# Side-chain replacements in a minibinder against BgtE-20001

The target is BgtE-20001 from Blumeria graminis.

Target sequence: MKNFGLLSLVTVLSSSLSIFAQPNYNCMGEVIPGIKLESMINGEYNSLIQSGKRHDSFNSDERFGKIQIELVARNPPYEGWDVVFEATFNMHKIITKAEASSRGHTVPCYPVTRVD

Starting minibinder: QLPDLIETMRQRLKQLESIFEQLEEQKEQIERELAEASDDDDDDEIRRFYLLQLYYEIEENKEEYEEQYEQVEEALEEAERAAQ

This is the structural model for those sequences.
Amino acid sequence: MKNFGLLSLVTVLSSSLSIFAQPNYNCMGEVIPGIKLESMINGEYNSLIQSGKRHDSFNSDERFGKIQIELVARNPPYEGWDVVFEATFNMHKIITKAEASSRGHTVPCYPVTRVD
Amino acid sequence: QLPDLIETMRQRLKQLESIFEQLEEQKEQIERELAEASDDDDDDEIRRFYLLQLYYEIEENKEEYEEQYEQVEEALEEAERAAQ
């Protein structure tokens, strides 16, 4: 039986499948690291729980909370723009929506597997 | 433990499904913007070039996440059989 294969595969995937890992997001040419998103979502999640928000709240399955990151775009064509990134997450801390807003414009952000 | 690992893999699959939805929404937005760009305007031609490059990048990301989905799904099936 292929016990080496199964255990090795499960072990490698467990090491690679950090349940804490959020994807990196590309927003108007800026890549926001998933590790930063994870930290901020964990903090906001805990804050919402401490303030009395429950998992059975209306829409908590899709929109449990939000985080925002303020940054300055460093790459053309948006170099120098003040950008507000906003991610919406559900009760499982899964990001369900990500948008960037700058100078009256809002555009969707997208997950990326790579940094740069 | 095997039950915790199974739950982790299930949550990862849900995360990957959300990632696919976000990438598809971005593709649809790019498609709408491409339909609005005129081919008789030099500024619109430059914009079309950037939109096509972005479209290609999103497709490449989607393929990479699809590979991850298949790997996790296979590992989950093996883990669920081992738990029976």

All structures and outcomes are computed, not measured, with changes in binding inferred from how a structure prediction model rates each mutant's interface.

## Contacts along both helices

The first mutant combines Q22Y and E64Q. Binder Gln22, in helix 1, hydrogen-bonds to target Tyr25 and the Ile95 backbone and lies against Tyr25 and Pro111, while Glu64, in helix 2, hydrogen-bonds to target Thr113. The pair is predicted to be severely damaging. The model cannot place the mutant reliably, so neither replacement can be singled out, and the starting sequence remains the working design.

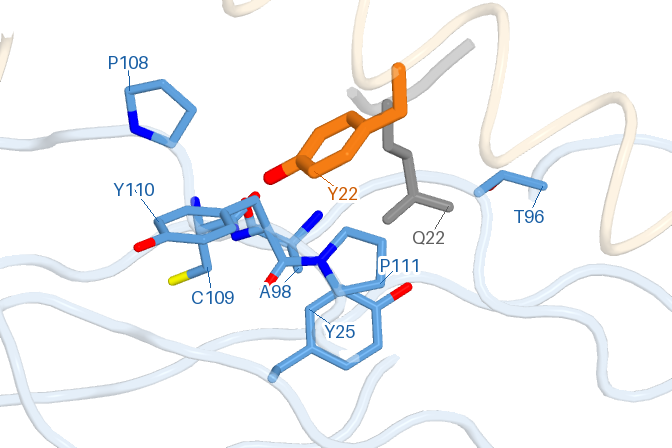
Q22Y laid onto the earlier pose near target Tyr25 and Pro111, with the old side chain gray, the new one orange and target residues blue. Here and below, any dashes link polar atoms that lie close in one sampled model; only those that persist from model to model count as bonds in the text.

Y65F and Q71N both fall in helix 2. Binder Tyr65 rests on target Pro111, Val112 and Thr113 and hydrogen-bonds to the Val112 backbone; Gln71 has no lasting contact. This mutant is more likely to bind, by the model, and becomes the working design. Phe65 keeps the packing without the hydrogen bond, suggesting that the ring matters more than the hydroxyl. Asn71 stays off the target, though a contribution from it cannot be excluded.

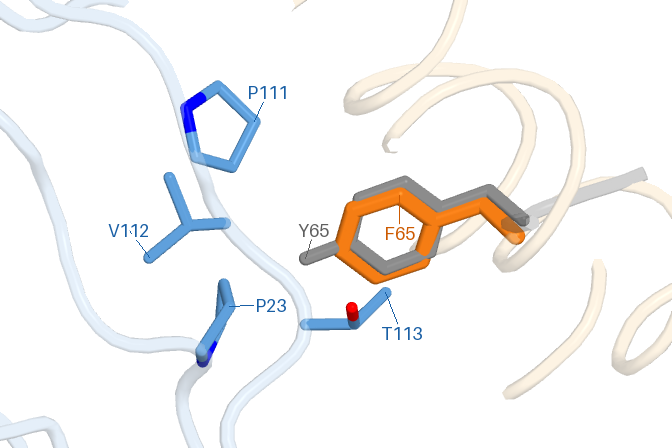
Y65F beside target Pro111, Val112 and Thr113.

M9F alters a helix 1 methionine that does not consistently touch the target. It is predicted to be tolerated, without clear gain, and is not kept. Binder Phe9 reaches target Val12 and Ile19, but this extra nonpolar contact seems to add little.

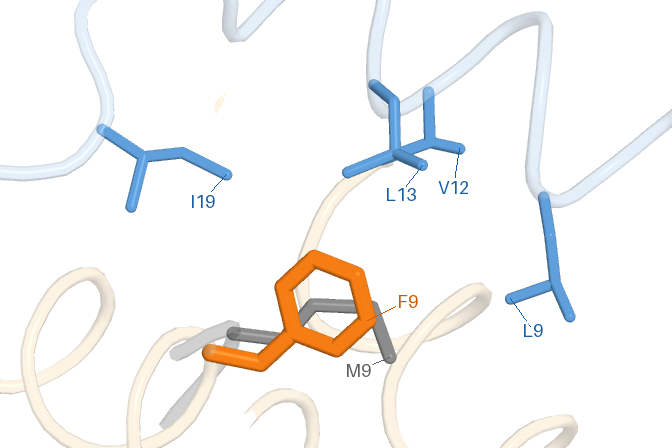
M9F near target Val12 and Ile19.

## Helix 1 and the surface around target Pro111

Q22H and L23F replace neighbors: binder Gln22, bonded to target Tyr25, and Leu23, which sits on target Tyr110 and Pro111. By the model, the mutant is much less likely to bind, and it is dropped. His22 has no stable contact, Phe23 retains only Pro111, and the binder shifts, gaining contacts with target Phe20, Asn90 and His92. Both rings may fit poorly where flexible side chains lay.

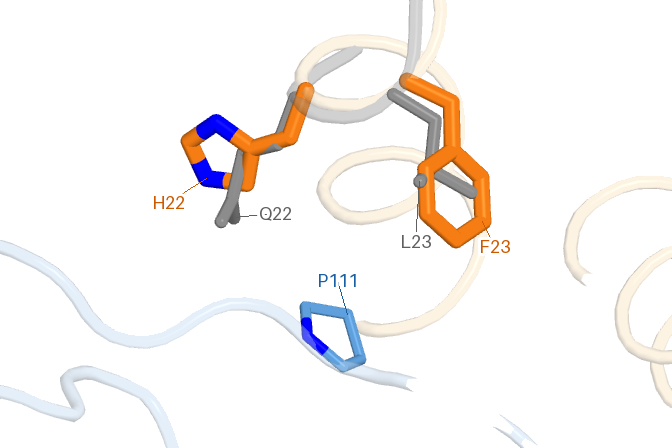
Q22H and L23F beside target Pro111, with the old binder laid onto the new pose.

S18I replaces a binder serine that hydrogen-bonds to the backbone of target Ile95. The replacement is predicted to be advantageous and joins the working design. Ile18 settles against target Thr96. Both its own position and binder Gln22 lose their bonds to Ile95, so the added nonpolar packing probably outweighs them.

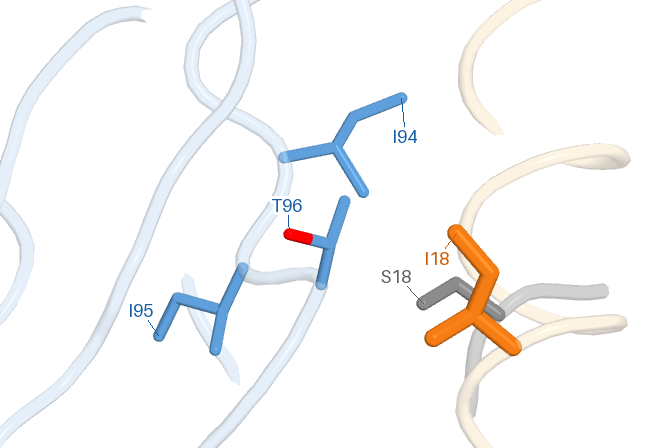
S18I beside target Ile94, Ile95 and Thr96.

The next mutant pairs R12V with Q22L. Binder Arg12 leans on target Ile19, and Gln22 still engages target Tyr25 and Pro111. Predicted binding becomes far less likely, and both are discarded. No dependable pose emerges. Leucine cannot hydrogen-bond to Tyr25, a plausible cause, but the shortening at binder position 12 could also matter.

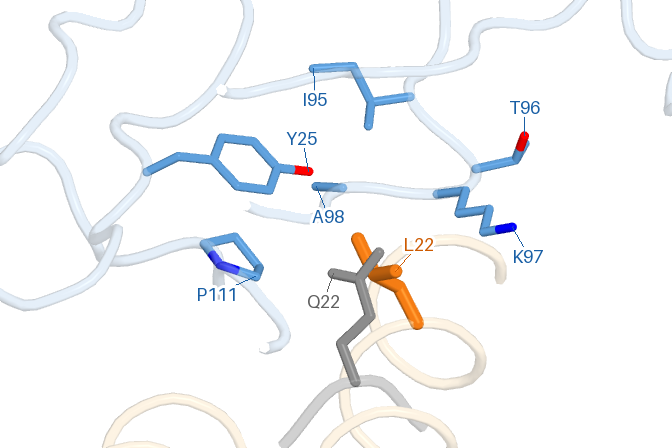
Q22L near target Tyr25, Thr96 and Pro111.

I19W and L23I alter binder Ile19, which covers target Pro23 and Pro111, and Leu23, which covers Tyr110 and Pro111. Together they are predicted to be highly damaging and are not adopted. The model finds no convincing arrangement of the complex. Tryptophan may be too bulky here, or isoleucine may branch too near the backbone.

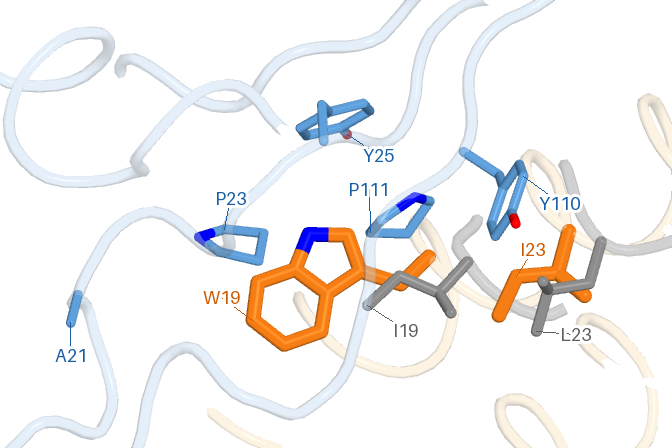
I19W and L23I near target Pro23, Tyr110 and Pro111.

Q15N shortens a binder glutamine that lies on target Ile94. This alone makes binding much less likely, by the model, so Gln15 stays. Asn15 still touches Ile94, but the pose moves and binder Ile19 loses target Pro23. Glutamine's extra reach may help hold helix 1 in register.

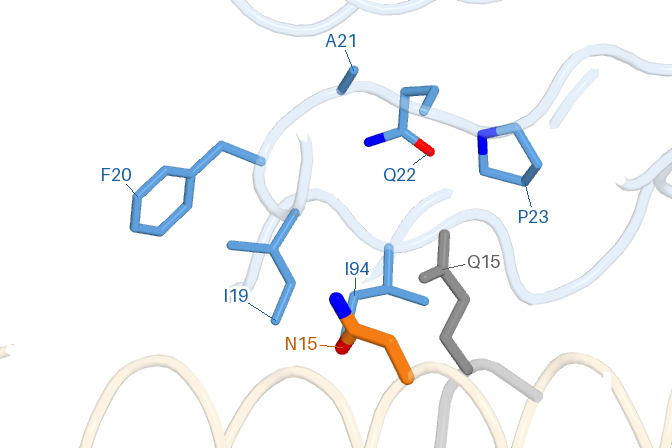
Q15N near target Ala21, Pro23 and Ile94.

## Helix 2 and target Val112 and Thr113

E64D and F65E change binder Glu64, which bonds to and rests on target Thr113, and Phe65, which here spans target Pro23, Pro111, Val112 and Thr113. The prediction is strongly damaging, and the working design is unchanged. Asp64 keeps the hydrogen bond but not the packing, and Glu65 only grazes Thr113. Trading a ring for a charge on this largely nonpolar patch is the likelier cause, although the two replacements are not separated.

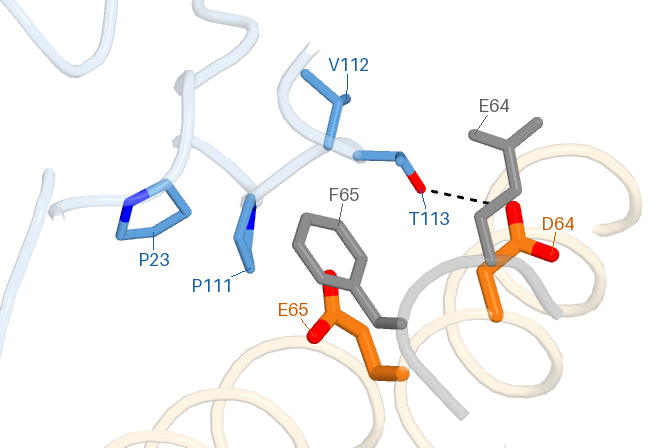
E64D and F65E beside target Pro23, Pro111, Val112 and Thr113.

Next come N61I and R81A. Binder Asn61 touches target Val112 and hydrogen-bonds to the side chain and backbone of Thr113, whereas Arg81 makes no regular contact. The model rates this mutant more likely to bind, and both replacements enter the working design. Ile61 gives up the bonds and stays on Val112, while Ala81 remains clear of the target. A nonpolar partner may suit the valine better, and both new residues may favor the helix, so the credit cannot be divided.

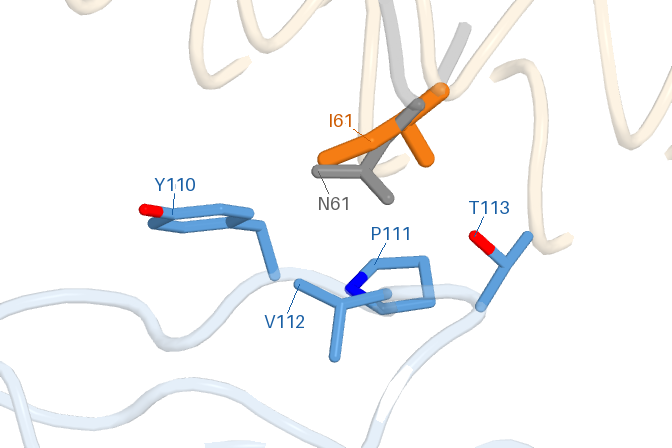
N61I beside target Val112 and Thr113.

## Helix 1 near target Tyr110 and Tyr25

Q29H replaces a binder glutamine with no persistent target contact. The mutant is about as likely to bind, by the model, and is not taken forward. His29 makes no steady contact either, which probably explains the indifference.

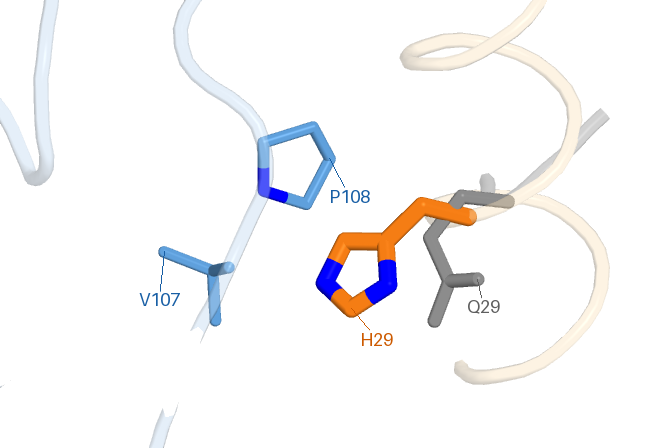
Q29H near target Val107 and Pro108.

L23N puts a small amide in place of the binder leucine on target Tyr110 and Pro111. It is predicted to be very damaging, and leucine is retained. Asn23 holds Pro111 but loses Tyr110, and binder Leu54 moving onto that tyrosine does not compensate. The site appears to need leucine's particular nonpolar shape.

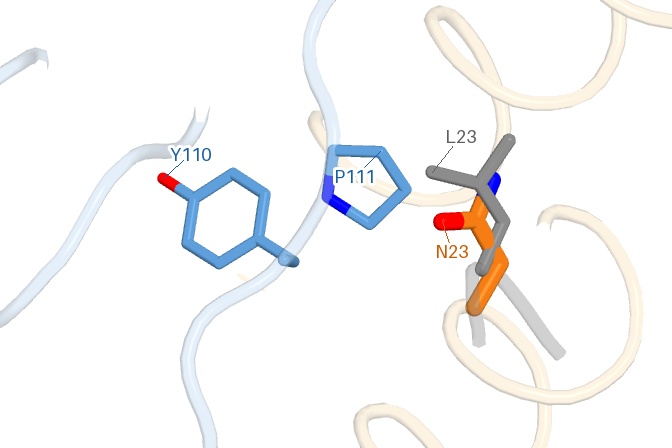
L23N beside target Tyr110 and Pro111.

Q15M and Q22R remove binder glutamines that hydrogen-bond to the target's Ala21 backbone and Tyr25, respectively. The mutant is far less likely to bind, by the model, and is set aside. In a shifted pose, Met15 touches target Gln22, Pro23 and Ile94, and Arg22 lies on target Thr96. Both hydrogen bonds are gone, and binder Ile19 and Leu23 lose target Pro23 and Tyr110. The amides may position the helix in a way that packing alone cannot.

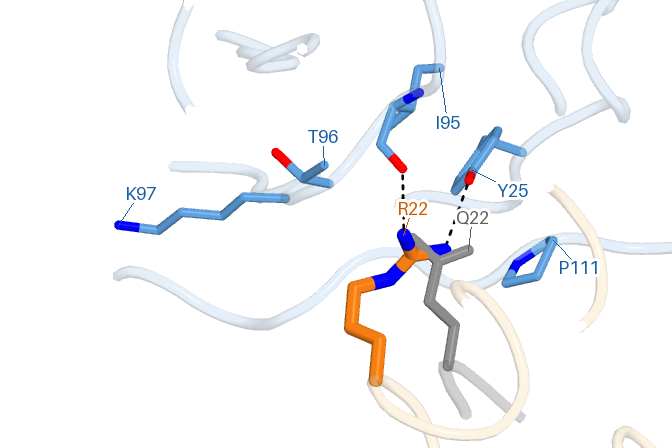
Q22R near target Tyr25, Thr96 and Pro111.

I19M and L54I involve binder Ile19, on target Pro23 and Pro111, and Leu54, in helix 2, which just brushes target Tyr110. This pair is predicted to be tolerated but no better, so the working design stands. Met19 keeps both prolines and Ile54 packs against Tyr110, while binder Gln22 loses Pro111 and Phe65 loses Val112. The gains and losses may cancel.

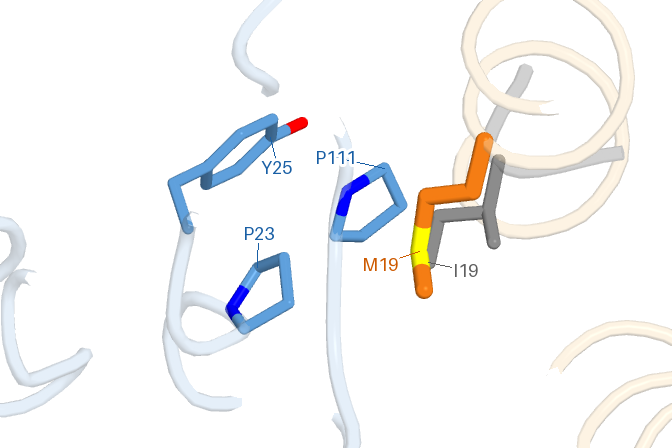
I19M near target Pro23, Tyr25 and Pro111.

L23F is now made alone, at the binder leucine on target Tyr110 and Pro111. The model predicts heavy damage, and the replacement is left out. Phe23 keeps both partners, but binder Ile19 loses target Pro23 and Gln22 loses Pro111. The larger ring seems to displace its neighbors, so hydrophobicity alone is not enough here.

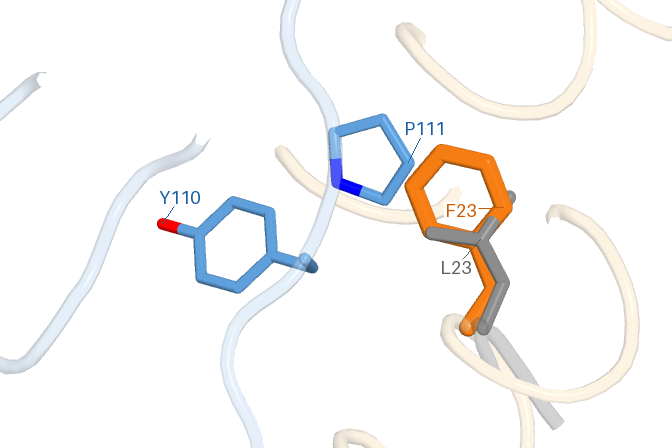
L23F beside target Tyr110 and Pro111.

## Contacts with target Thr96 and its surroundings

I18S and F65Y restore the starting residues at binder Ile18, on target Thr96, and Phe65, on target Pro111, Val112 and Thr113. Binding is less likely, by the model, and neither reversal is kept. The hydrogen bonds to the target's Ile95 and Val112 backbones return, but position 18 leaves Thr96, Tyr65 misses Pro111, and binder Glu25 approaches the like-charged target Glu99. Packing again appears to be worth more than these bonds.

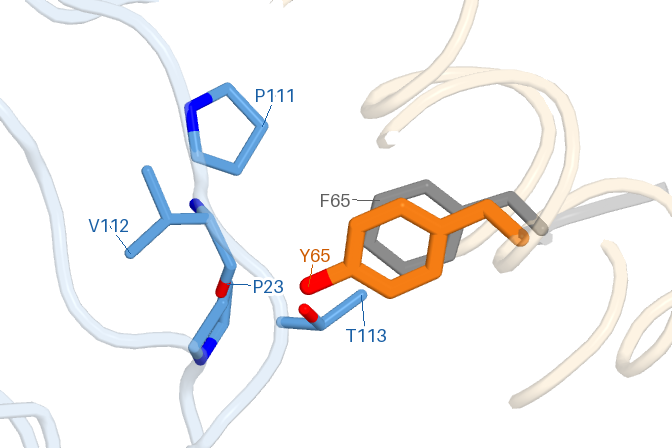
F65Y beside target Pro111, Val112 and Thr113.

Q11D and I18L change binder Gln11, which rests on target His92, and Ile18, which rests on Thr96. The combination is predicted to be damaging and is not carried forward. Asp11 leaves His92 and scarcely reaches target Ile94, and Leu18 moves from Thr96 to Ile94. Either lost contact could be responsible.

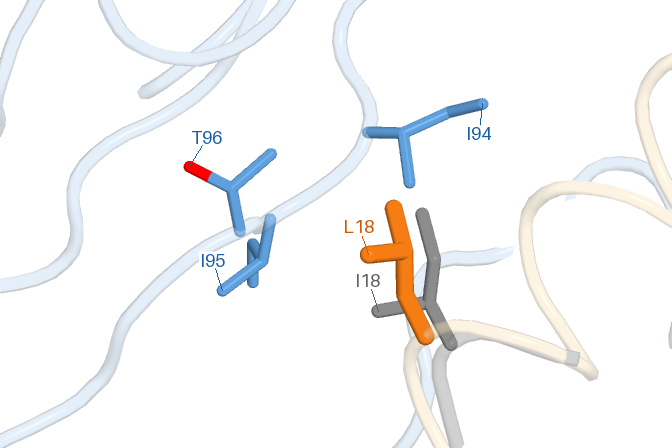
I18L beside target Ile94, Ile95 and Thr96.

## The complete interface

The best design carries S18I, N61I, Y65F, Q71N and R81A. By the model, it is far more likely to bind than the starting design, and its interface is predicted with confidence.

Final minibinder: QLPDLIETMRQRLKQLEIIFEQLEEQKEQIERELAEASDDDDDDEIRRFYLLQLYYEIEEIKEEFEEQYENVEEALEEAEAAAQ

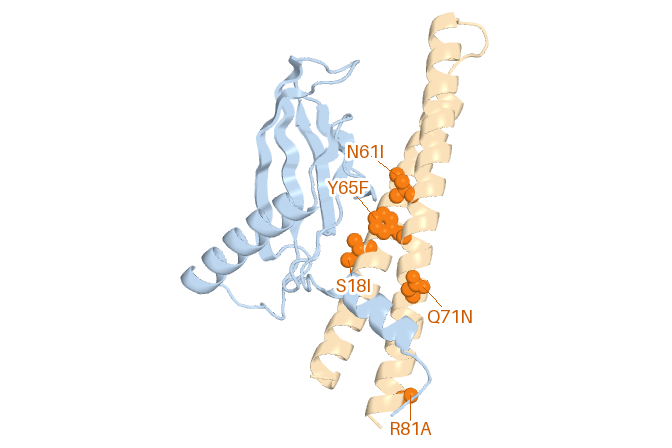
The final complex, with the target pale blue, the binder pale orange and side chains that differ from the start as orange spheres.

The predictions favor closely fitted nonpolar side chains around target Pro23 and Tyr110 to Val112: isoleucine or methionine at binder position 19, leucine at 23, isoleucine at 61 and phenylalanine at 65. They also favor isoleucine at 18, against target Thr96. At 18, and probably at 61 and 65, packing is preferred even at the cost of a hydrogen bond.

Elsewhere, the favored design keeps long polar side chains: binder Gln15 for the target's Ala21 backbone and Ile94, Gln22 for Tyr25, Gln11 for His92 and Glu64 for Thr113. Only position 15 is tested alone, although every mutant lacking Gln22 is predicted to fare much worse.

The predictions argue most directly against asparagine at binder position 15 and against asparagine or phenylalanine at 23. Paired replacements also caution against exchanging Gln22, placing tryptophan at 19 or putting a negative charge at 65.